The binder in this study, a nanobody, covered a surface of the RNA-binding protein KhpA where helices and a short loop lie beside a β-strand. Aliphatic side chains and glycines share that surface with charged residues of both signs. All structures and outcomes described here came from a structure prediction model, and real binding may differ.

The target sequence was: MIADFVAQFAKLIASYPDDVRVEVKEGDETAEILLYANQSDIGKLIGKEGKMIGAIKTVISGCKAKDGMSYRINVEAIK

The starting nanobody was: DVQLVESGGGLVQPGGSLRLSCAASGRTSSEGSMGWFRQAPGKEREFIGAILVDFDMFYYALSEKGRFTISRDNSKNTLYLQMNSLRPEDTAVYYCAAGRNQSADESEFLYWGQGTLVTVSS

In silico complex, binder last:
Amino acid sequence: MIADFVAQFAKLIASYPDDVRVEVKEGDETAEILLYANQSDIGKLIGKEGKMIGAIKTVISGCKAKDGMSYRINVEAIK
Amino acid sequence: DVQLVESGGGLVQPGGSLRLSCAASGRTSSEGSMGWFRQAPGKEREFIGAILVDFDMFYYALSEKGRFTISRDNSKNTLYLQMNSLRPEDTAVYYCAAGRNQSADESEFLYWGQGTLVTVSS
Repeated sequence: MIADFVAQFAKLIASYPDDVRVEVKEGDETAEILLYANQSDIGKLIGKEGKMIGAIKTVISGCKAKDGMSYRINVEAIK
Repeated sequence: DVQLVESGGGLVQPGGSLRLSCAASGRTSSEGSMGWFRQAPGKEREFIGAILVDFDMFYYALSEKGRFTISRDNSKNTLYLQMNSLRPEDTAVYYCAAGRNQSADESEFLYWGQGTLVTVSS
């Protein structure tokens, strides 16, 4: 499941993996992935010049190719 | 060069809402990031949130806690900050900023507006 992948991937990067949470809100043609993480981990999850979050979106795009759903990911600090 | 002009600040009562606008203009397309910061009197400048333009991705700092929403109108090259449930501690000068990199790092934001004052008081 995409949510489980994103959560596991973020936990590997995060200094505070227990603060990582992922929510998915599905619509008709789009789904929004909300990635919550510790404030200190936001920079790591985005990466230099967005390269880390870009890699995550690339993997998500690969998963979408088989189901036709468009995915968006947003990141929010939880503490 | 990018020029940023904030607008929409003013006096609002606690619990109220306010929408700030940031009009961006300049000679090059913005492929980096745009974001909002604020600075209350006597405090350090605080990051609120930003968009990574190439990824169409928004991210928010801890202080936001779902009360603030950033959006962008690509046709007008305008960034918005919708602020709800305002509190006196939200009183600050709010700044729009832009950078050419896809990064949340404050040092990567090179262009800054003059700021717009938001006062939350009864």

Residues are numbered sequentially along each chain, without an antibody numbering scheme. Each design was made from the best design so far and compared with it.

The first design carried Q102D in the binder's CDR3. The model could not place the starting nanobody reliably, so Gln102 had no assignable partners. With aspartate, the nanobody was less likely to bind, by the model, and the edit was dropped. Its placement remained uncertain, leaving no contacts to explain the decline.

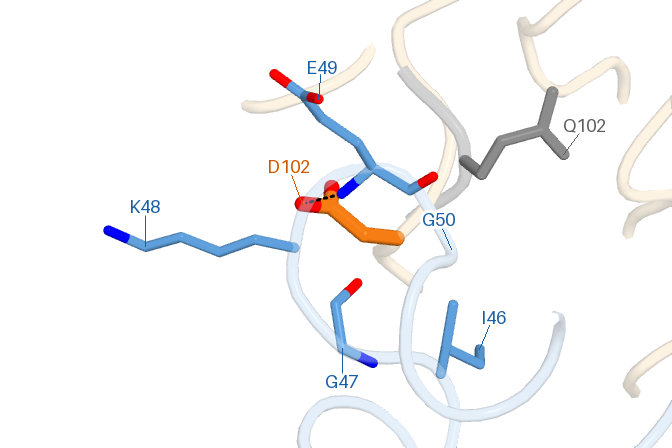
Q102D near target Ile46 and Gly47 to Gly50, with the old binder laid onto the new pose; in close-ups the old side chain is gray, the new one orange and target residues blue. Only one of the repeated predictions is pictured each time, with dashes for its possible hydrogen bonds; some don't hold up in repeat predictions, and the text doesn't count them.

M57Q put a polar amide in place of the binder's Met57, a CDR2 residue whose contacts were likewise unknown. The model judged binding less likely, and the starting sequence stayed the best design so far. Again no dependable pose emerged, although the result suggested that this position preferred a nonpolar side chain.

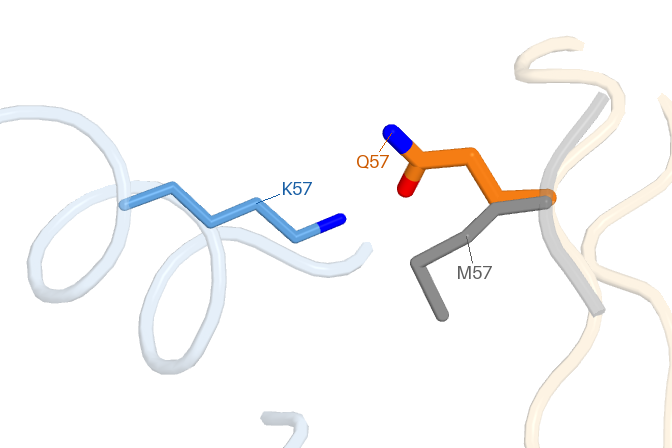
M57Q beside target Lys57, with the old binder laid onto the new pose.

M57V exchanged the same unplaced methionine for a shorter, branched residue. This design was more likely to bind, by the model, and the edit was carried forward. The nanobody now took a definite position, with its Val57 against target Ile53 and Lys57. Valine is compact, nonpolar and inclined to an extended backbone, which probably suited a segment running between the target's helix and strand.

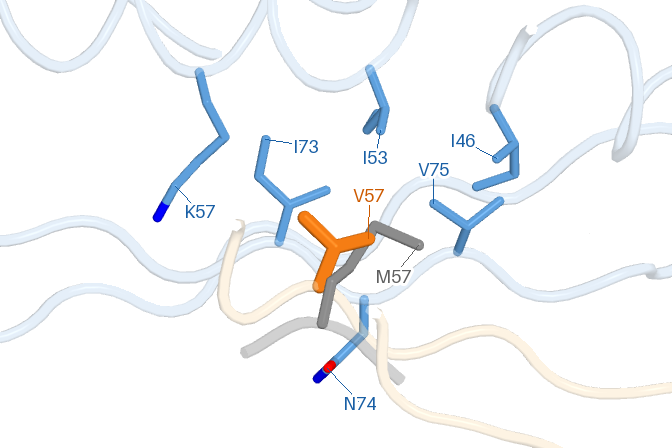
M57V among target Ile46, Ile53, Lys57, Ile73, Asn74 and Val75.

On that background came Q102R. The binder's Gln102 had rested against target Glu49 and shared a backbone hydrogen bond with target Gly50. The predicted likelihood of binding rose, making this the best design so far. Arg102 lay against both loop residues without that hydrogen bond. Elsewhere, binder Tyr59 gained contact with target Ile42, while binder Phe58 parted from target Asn74. A positive charge near Glu49 plausibly helped, though no salt bridge appeared.

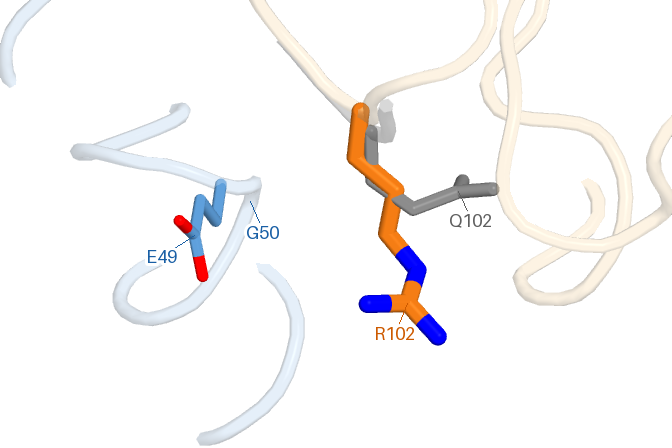
Q102R beside target Glu49 and Gly50.

The next design combined D56Q and F58V in CDR2. Binder Asp56 had formed a salt bridge with target Arg72; binder Phe58 had leaned on that arginine while its backbone hydrogen-bonded to target Ile73 and Val75. By the model, the pair made binding far less likely, and neither edit was kept. Val58 preserved the backbone bonds, but Gln56 only grazed target Ile73, and binder Leu52 lost contact with target Ile46. The missing salt bridge was a likely cause, although the two edits could not be separated here.

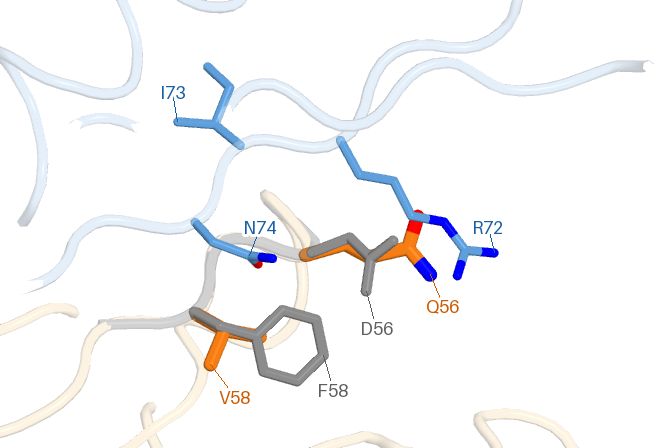
D56Q and F58V along target Arg72, Ile73 and Asn74.

L52H and V57F replaced two aliphatic CDR2 side chains with rings. Binder Leu52 had touched target Ile46, and binder Val57 had touched target Ile53. The resulting nanobody was far less likely to bind in the prediction and was set aside. It could no longer be placed with confidence. Polarity at position 52, bulk at position 57 or both may have spoiled the fit against the isoleucines.

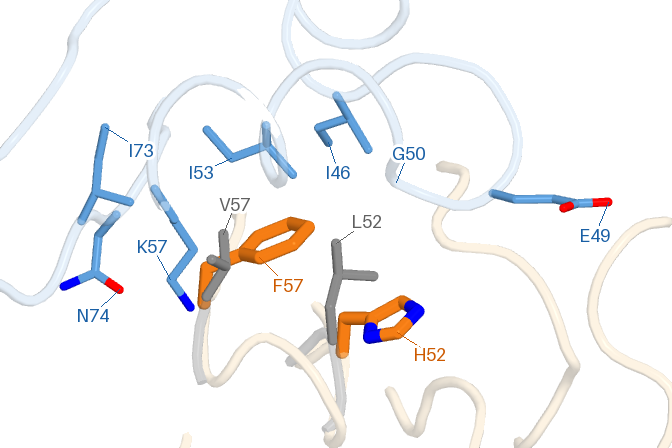
L52H and V57F near target Ile46, Glu49, Ile53, Lys57 and Ile73.

D56L and R102L together swapped two binder charges for leucines. Asp56 had been paired with target Arg72, and Arg102 had lain on target Glu49 and Gly50. Modelled binding became far less likely, so both charged residues stayed. No reliable pose remained to inspect. Each edit removed a charge opposite to that of its target neighbor, and either could have been responsible.

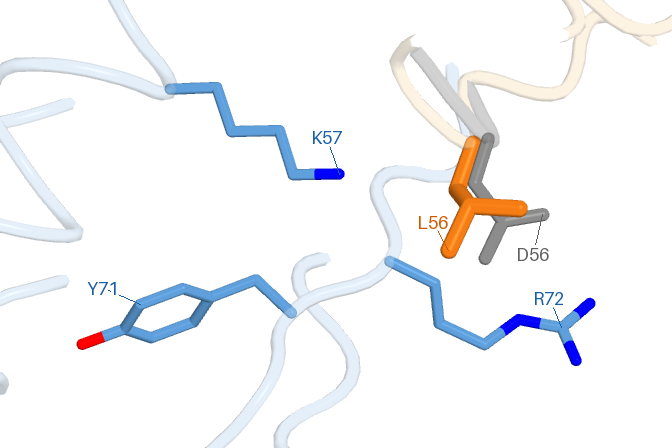
D56L near target Lys57, Tyr71 and Arg72.

F55E changed the binder's Phe55, a CDR2 residue that had spread across target Gly50, Ile53, Gly54 and Lys57. The model rated this design far less likely to bind, and it was discarded. Its position on the target was unresolved. Glycines leave a shallow surface that a nonpolar group can cover, and burying a carboxylate there would probably cost more in lost hydration than nearby Lys57 could repay.

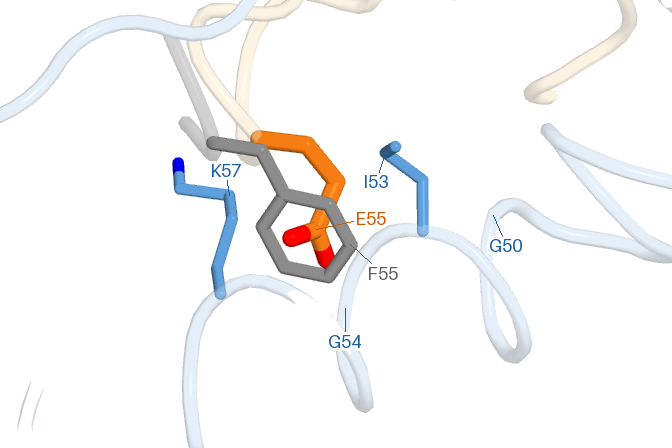
F55E over target Gly50, Ile53, Gly54 and Lys57.

With L52K, a long, positively charged side chain replaced the binder leucine that had met target Ile46. Binding was predicted to be far less likely, and Leu52 was retained. The model found no convincing arrangement of the two proteins. An isoleucine offers nothing to stabilize an ammonium group, so the edit presumably traded a hydrophobic contact for a poorly solvated charge.

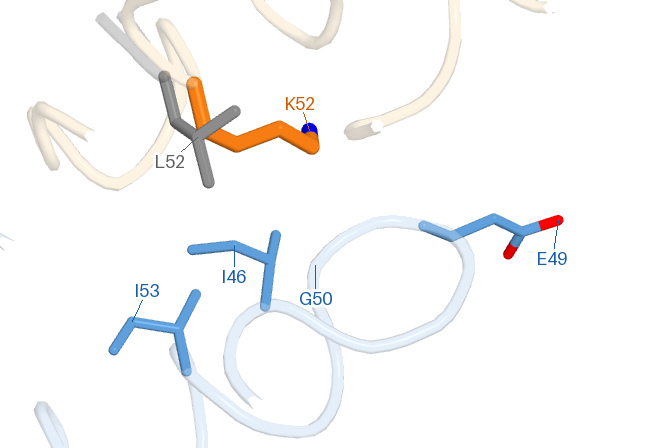
L52K near target Ile46, Glu49, Gly50 and Ile53.

V57W introduced the largest side chain where binder Val57 had nestled against target Ile53. This left the nanobody far less likely to bind, by the model, and valine stayed. Without a trustworthy pose the cause could only be inferred, but an indole was probably too large for the space. Together with the methionine and glutamine variants, it suggested a site suited to a small hydrophobic residue.

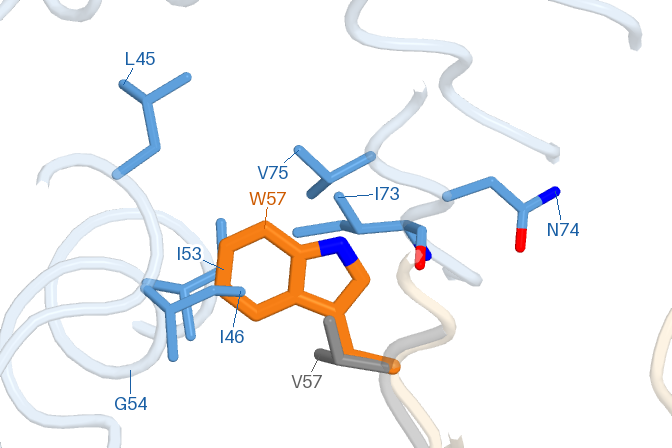
V57W among target Leu45, Ile46, Ile53, Ile73 and Val75, with the variant laid onto the earlier design's pose.

F55L substituted an aliphatic group for the binder ring that had covered target Gly50, Ile53, Gly54 and Lys57. By the model, the design was about as likely to bind as the best design so far, which kept Phe55. Leu55 sat on target Gly54 and made a backbone hydrogen bond to target Lys57. Set beside the glutamate result, this implied that nonpolar character mattered more here than aromaticity or breadth of contact.

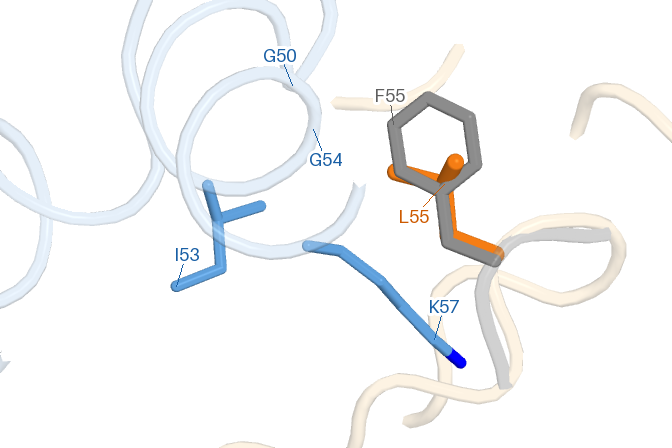
F55L over target Gly50, Ile53, Gly54 and Lys57.

In L52Y, a phenol ring took the place of binder Leu52, the partner of target Ile46. The computed likelihood of binding fell sharply, and the edit was abandoned. The complex had no well-defined pose. Tyrosine is larger, stiffer and more polar than leucine; as with lysine, the likely problem was a mismatch with a close aliphatic contact.

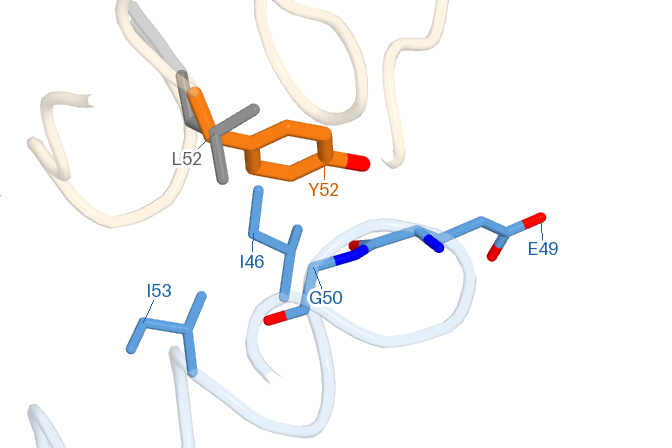
L52Y near target Ile46, Glu49, Gly50 and Ile53.

Y59R altered the binder's Tyr59, which had reached from CDR2 to target Ile42, Ile46 and Val75. The model found this design far less likely to bind, so tyrosine remained. Of those partners, Arg59 held only Ile42. Binder Phe58 and Tyr60 gained contact with target Asn74, while binder Phe55 lost target Lys57. The ring had apparently spanned a hydrophobic patch between helix and strand that a flexible, charged side chain covered poorly.

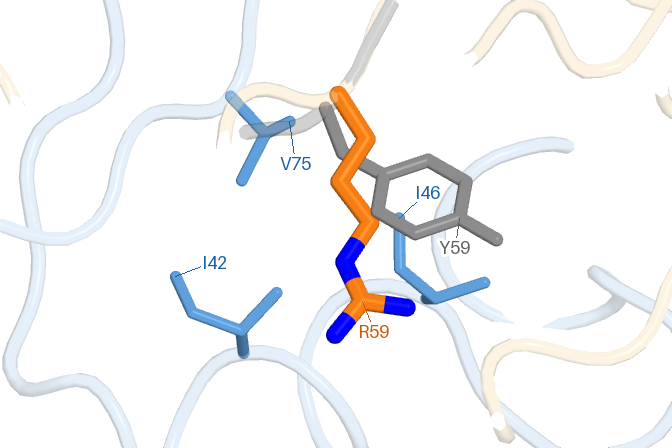
Y59R beside target Ile42, Ile46 and Val75.

D56N kept nearly the shape of binder Asp56 but neutralized the group that had paired with target Arg72. According to the model, binding was far less likely, and the edit was not adopted. Asn56 merely brushed target Lys57, Arg72 and Ile73, although binder Phe58 picked up target Asn74. Because the side chain changed so little otherwise, this was the clearest sign that the salt bridge mattered.

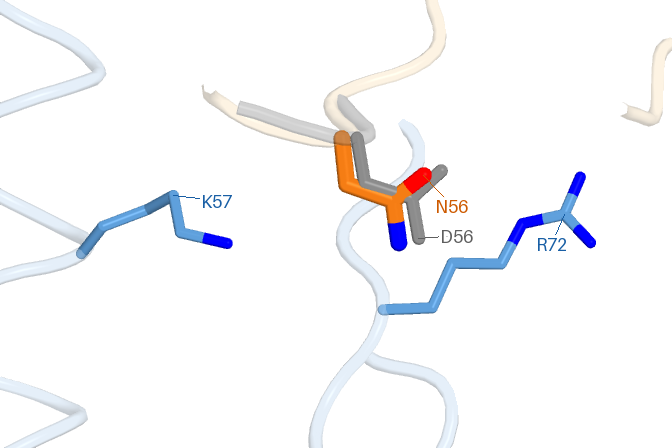
D56N beside target Lys57 and Arg72.

R102D reversed the charge of the binder arginine that had lain along target Glu49 and Gly50. The design came out far less likely to bind in the model, and Arg102 stayed. Asp102 touched target Lys48 and Glu49 and hydrogen-bonded to the backbone of Glu49, a residue that binder Asn101 now also met. However, binder Phe55 lost target Lys57, and binder Ala104 lost target Ile46. Repulsion between the two carboxylates may have shifted CDR3, which would also fit the earlier result for Q102D.

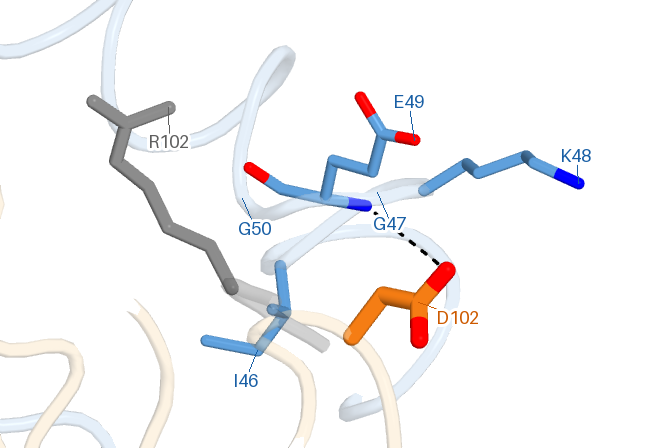
R102D near target Ile46 and Gly47 to Gly50, with the old binder laid onto the new pose.

Another design joined F58T in CDR2 with N101H in CDR3. Binder Phe58 had rested on target Arg72, with backbone bonds to target Ile73 and Val75, whereas binder Asn101 had no consistent partner. The nanobody was more likely to bind, by the model, and both edits entered the best design so far. Thr58 kept the backbone bonds and added hydrogen bonds to target Arg72 and Asn74. Binder Asp56 now also pressed against Arg72, and binder Tyr60 against Asn74, while His101 made no lasting contact. Threonine plausibly suited this polar face of the strand, but neither edit was tested alone, so the gain belonged to the pair.

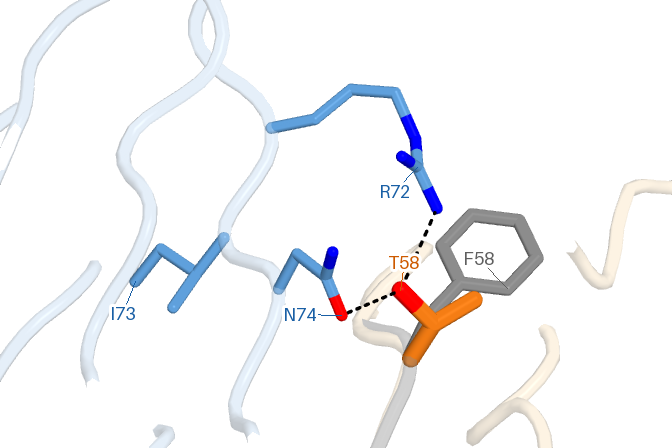
F58T along target Arg72, Ile73 and Asn74.

R102Q restored the original glutamine in this new background, where binder Arg102 had touched target Glu49. Predicted binding became far less likely, and arginine was kept. Gln102 still met Glu49 and regained its backbone bond with target Gly50. Binder His101 now touched and hydrogen-bonded to Glu49, while binder Phe55 lost target Lys57. The contacts alone did not explain so large a drop, but loss of the positive charge near Glu49 fitted every variant at position 102.

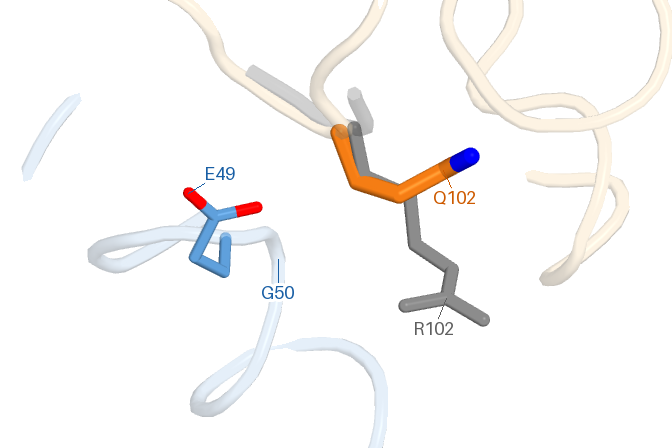
R102Q beside target Glu49 and Gly50.

The best design overall carried M57V, F58T, N101H and Q102R, and by the model it was far more likely to bind than the starting nanobody. Its sequence was: DVQLVESGGGLVQPGGSLRLSCAASGRTSSEGSMGWFRQAPGKEREFIGAILVDFDVTYYALSEKGRFTISRDNSKNTLYLQMNSLRPEDTAVYYCAAGRHRSADESEFLYWGQGTLVTVSS

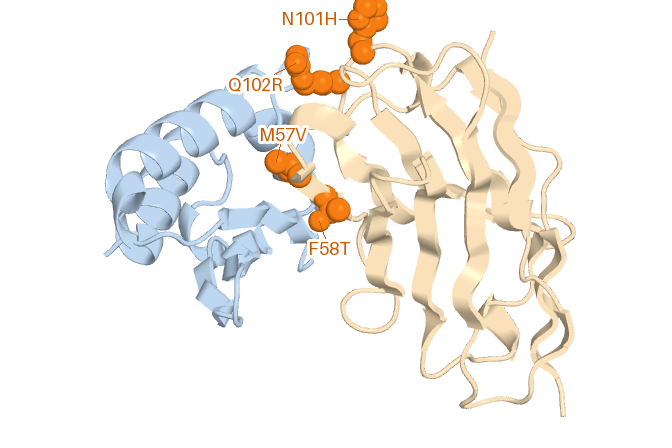
The whole final complex, with the target pale blue, the binder pale orange and side chains that differ from the start shown as orange spheres.

The predictions favored a binder that ran alongside the target's strand, with backbone hydrogen bonds from binder Thr58 to target Ile73 and Val75, and from binder Tyr60 to Val75. Hydrophobic side chains covered the adjoining surface: leucine at binder position 52 near target Ile46, phenylalanine or leucine at 55 over target Gly54, a compact valine at 57 against target Ile53, and tyrosine at 59 across target Ile42, Ile46 and Val75. The binder's framework residues Tyr60 and Leu62 extended the interface toward the target's C-terminus, and binder Ala104 met target Ile46, though none of these three was varied.

Around this core, the model preferred complementary charges, with aspartate at binder position 56 for target Arg72 and arginine at 102 near target Glu49. A hydrogen-bonding threonine at binder position 58 was favored in company with His101. The binder edits to avoid, by these predictions, were charged or bulky residues at 52, an acid at 55, large or polar residues at 57, arginine in place of the ring at 59, and any loss of the matching charge at 56 or 102.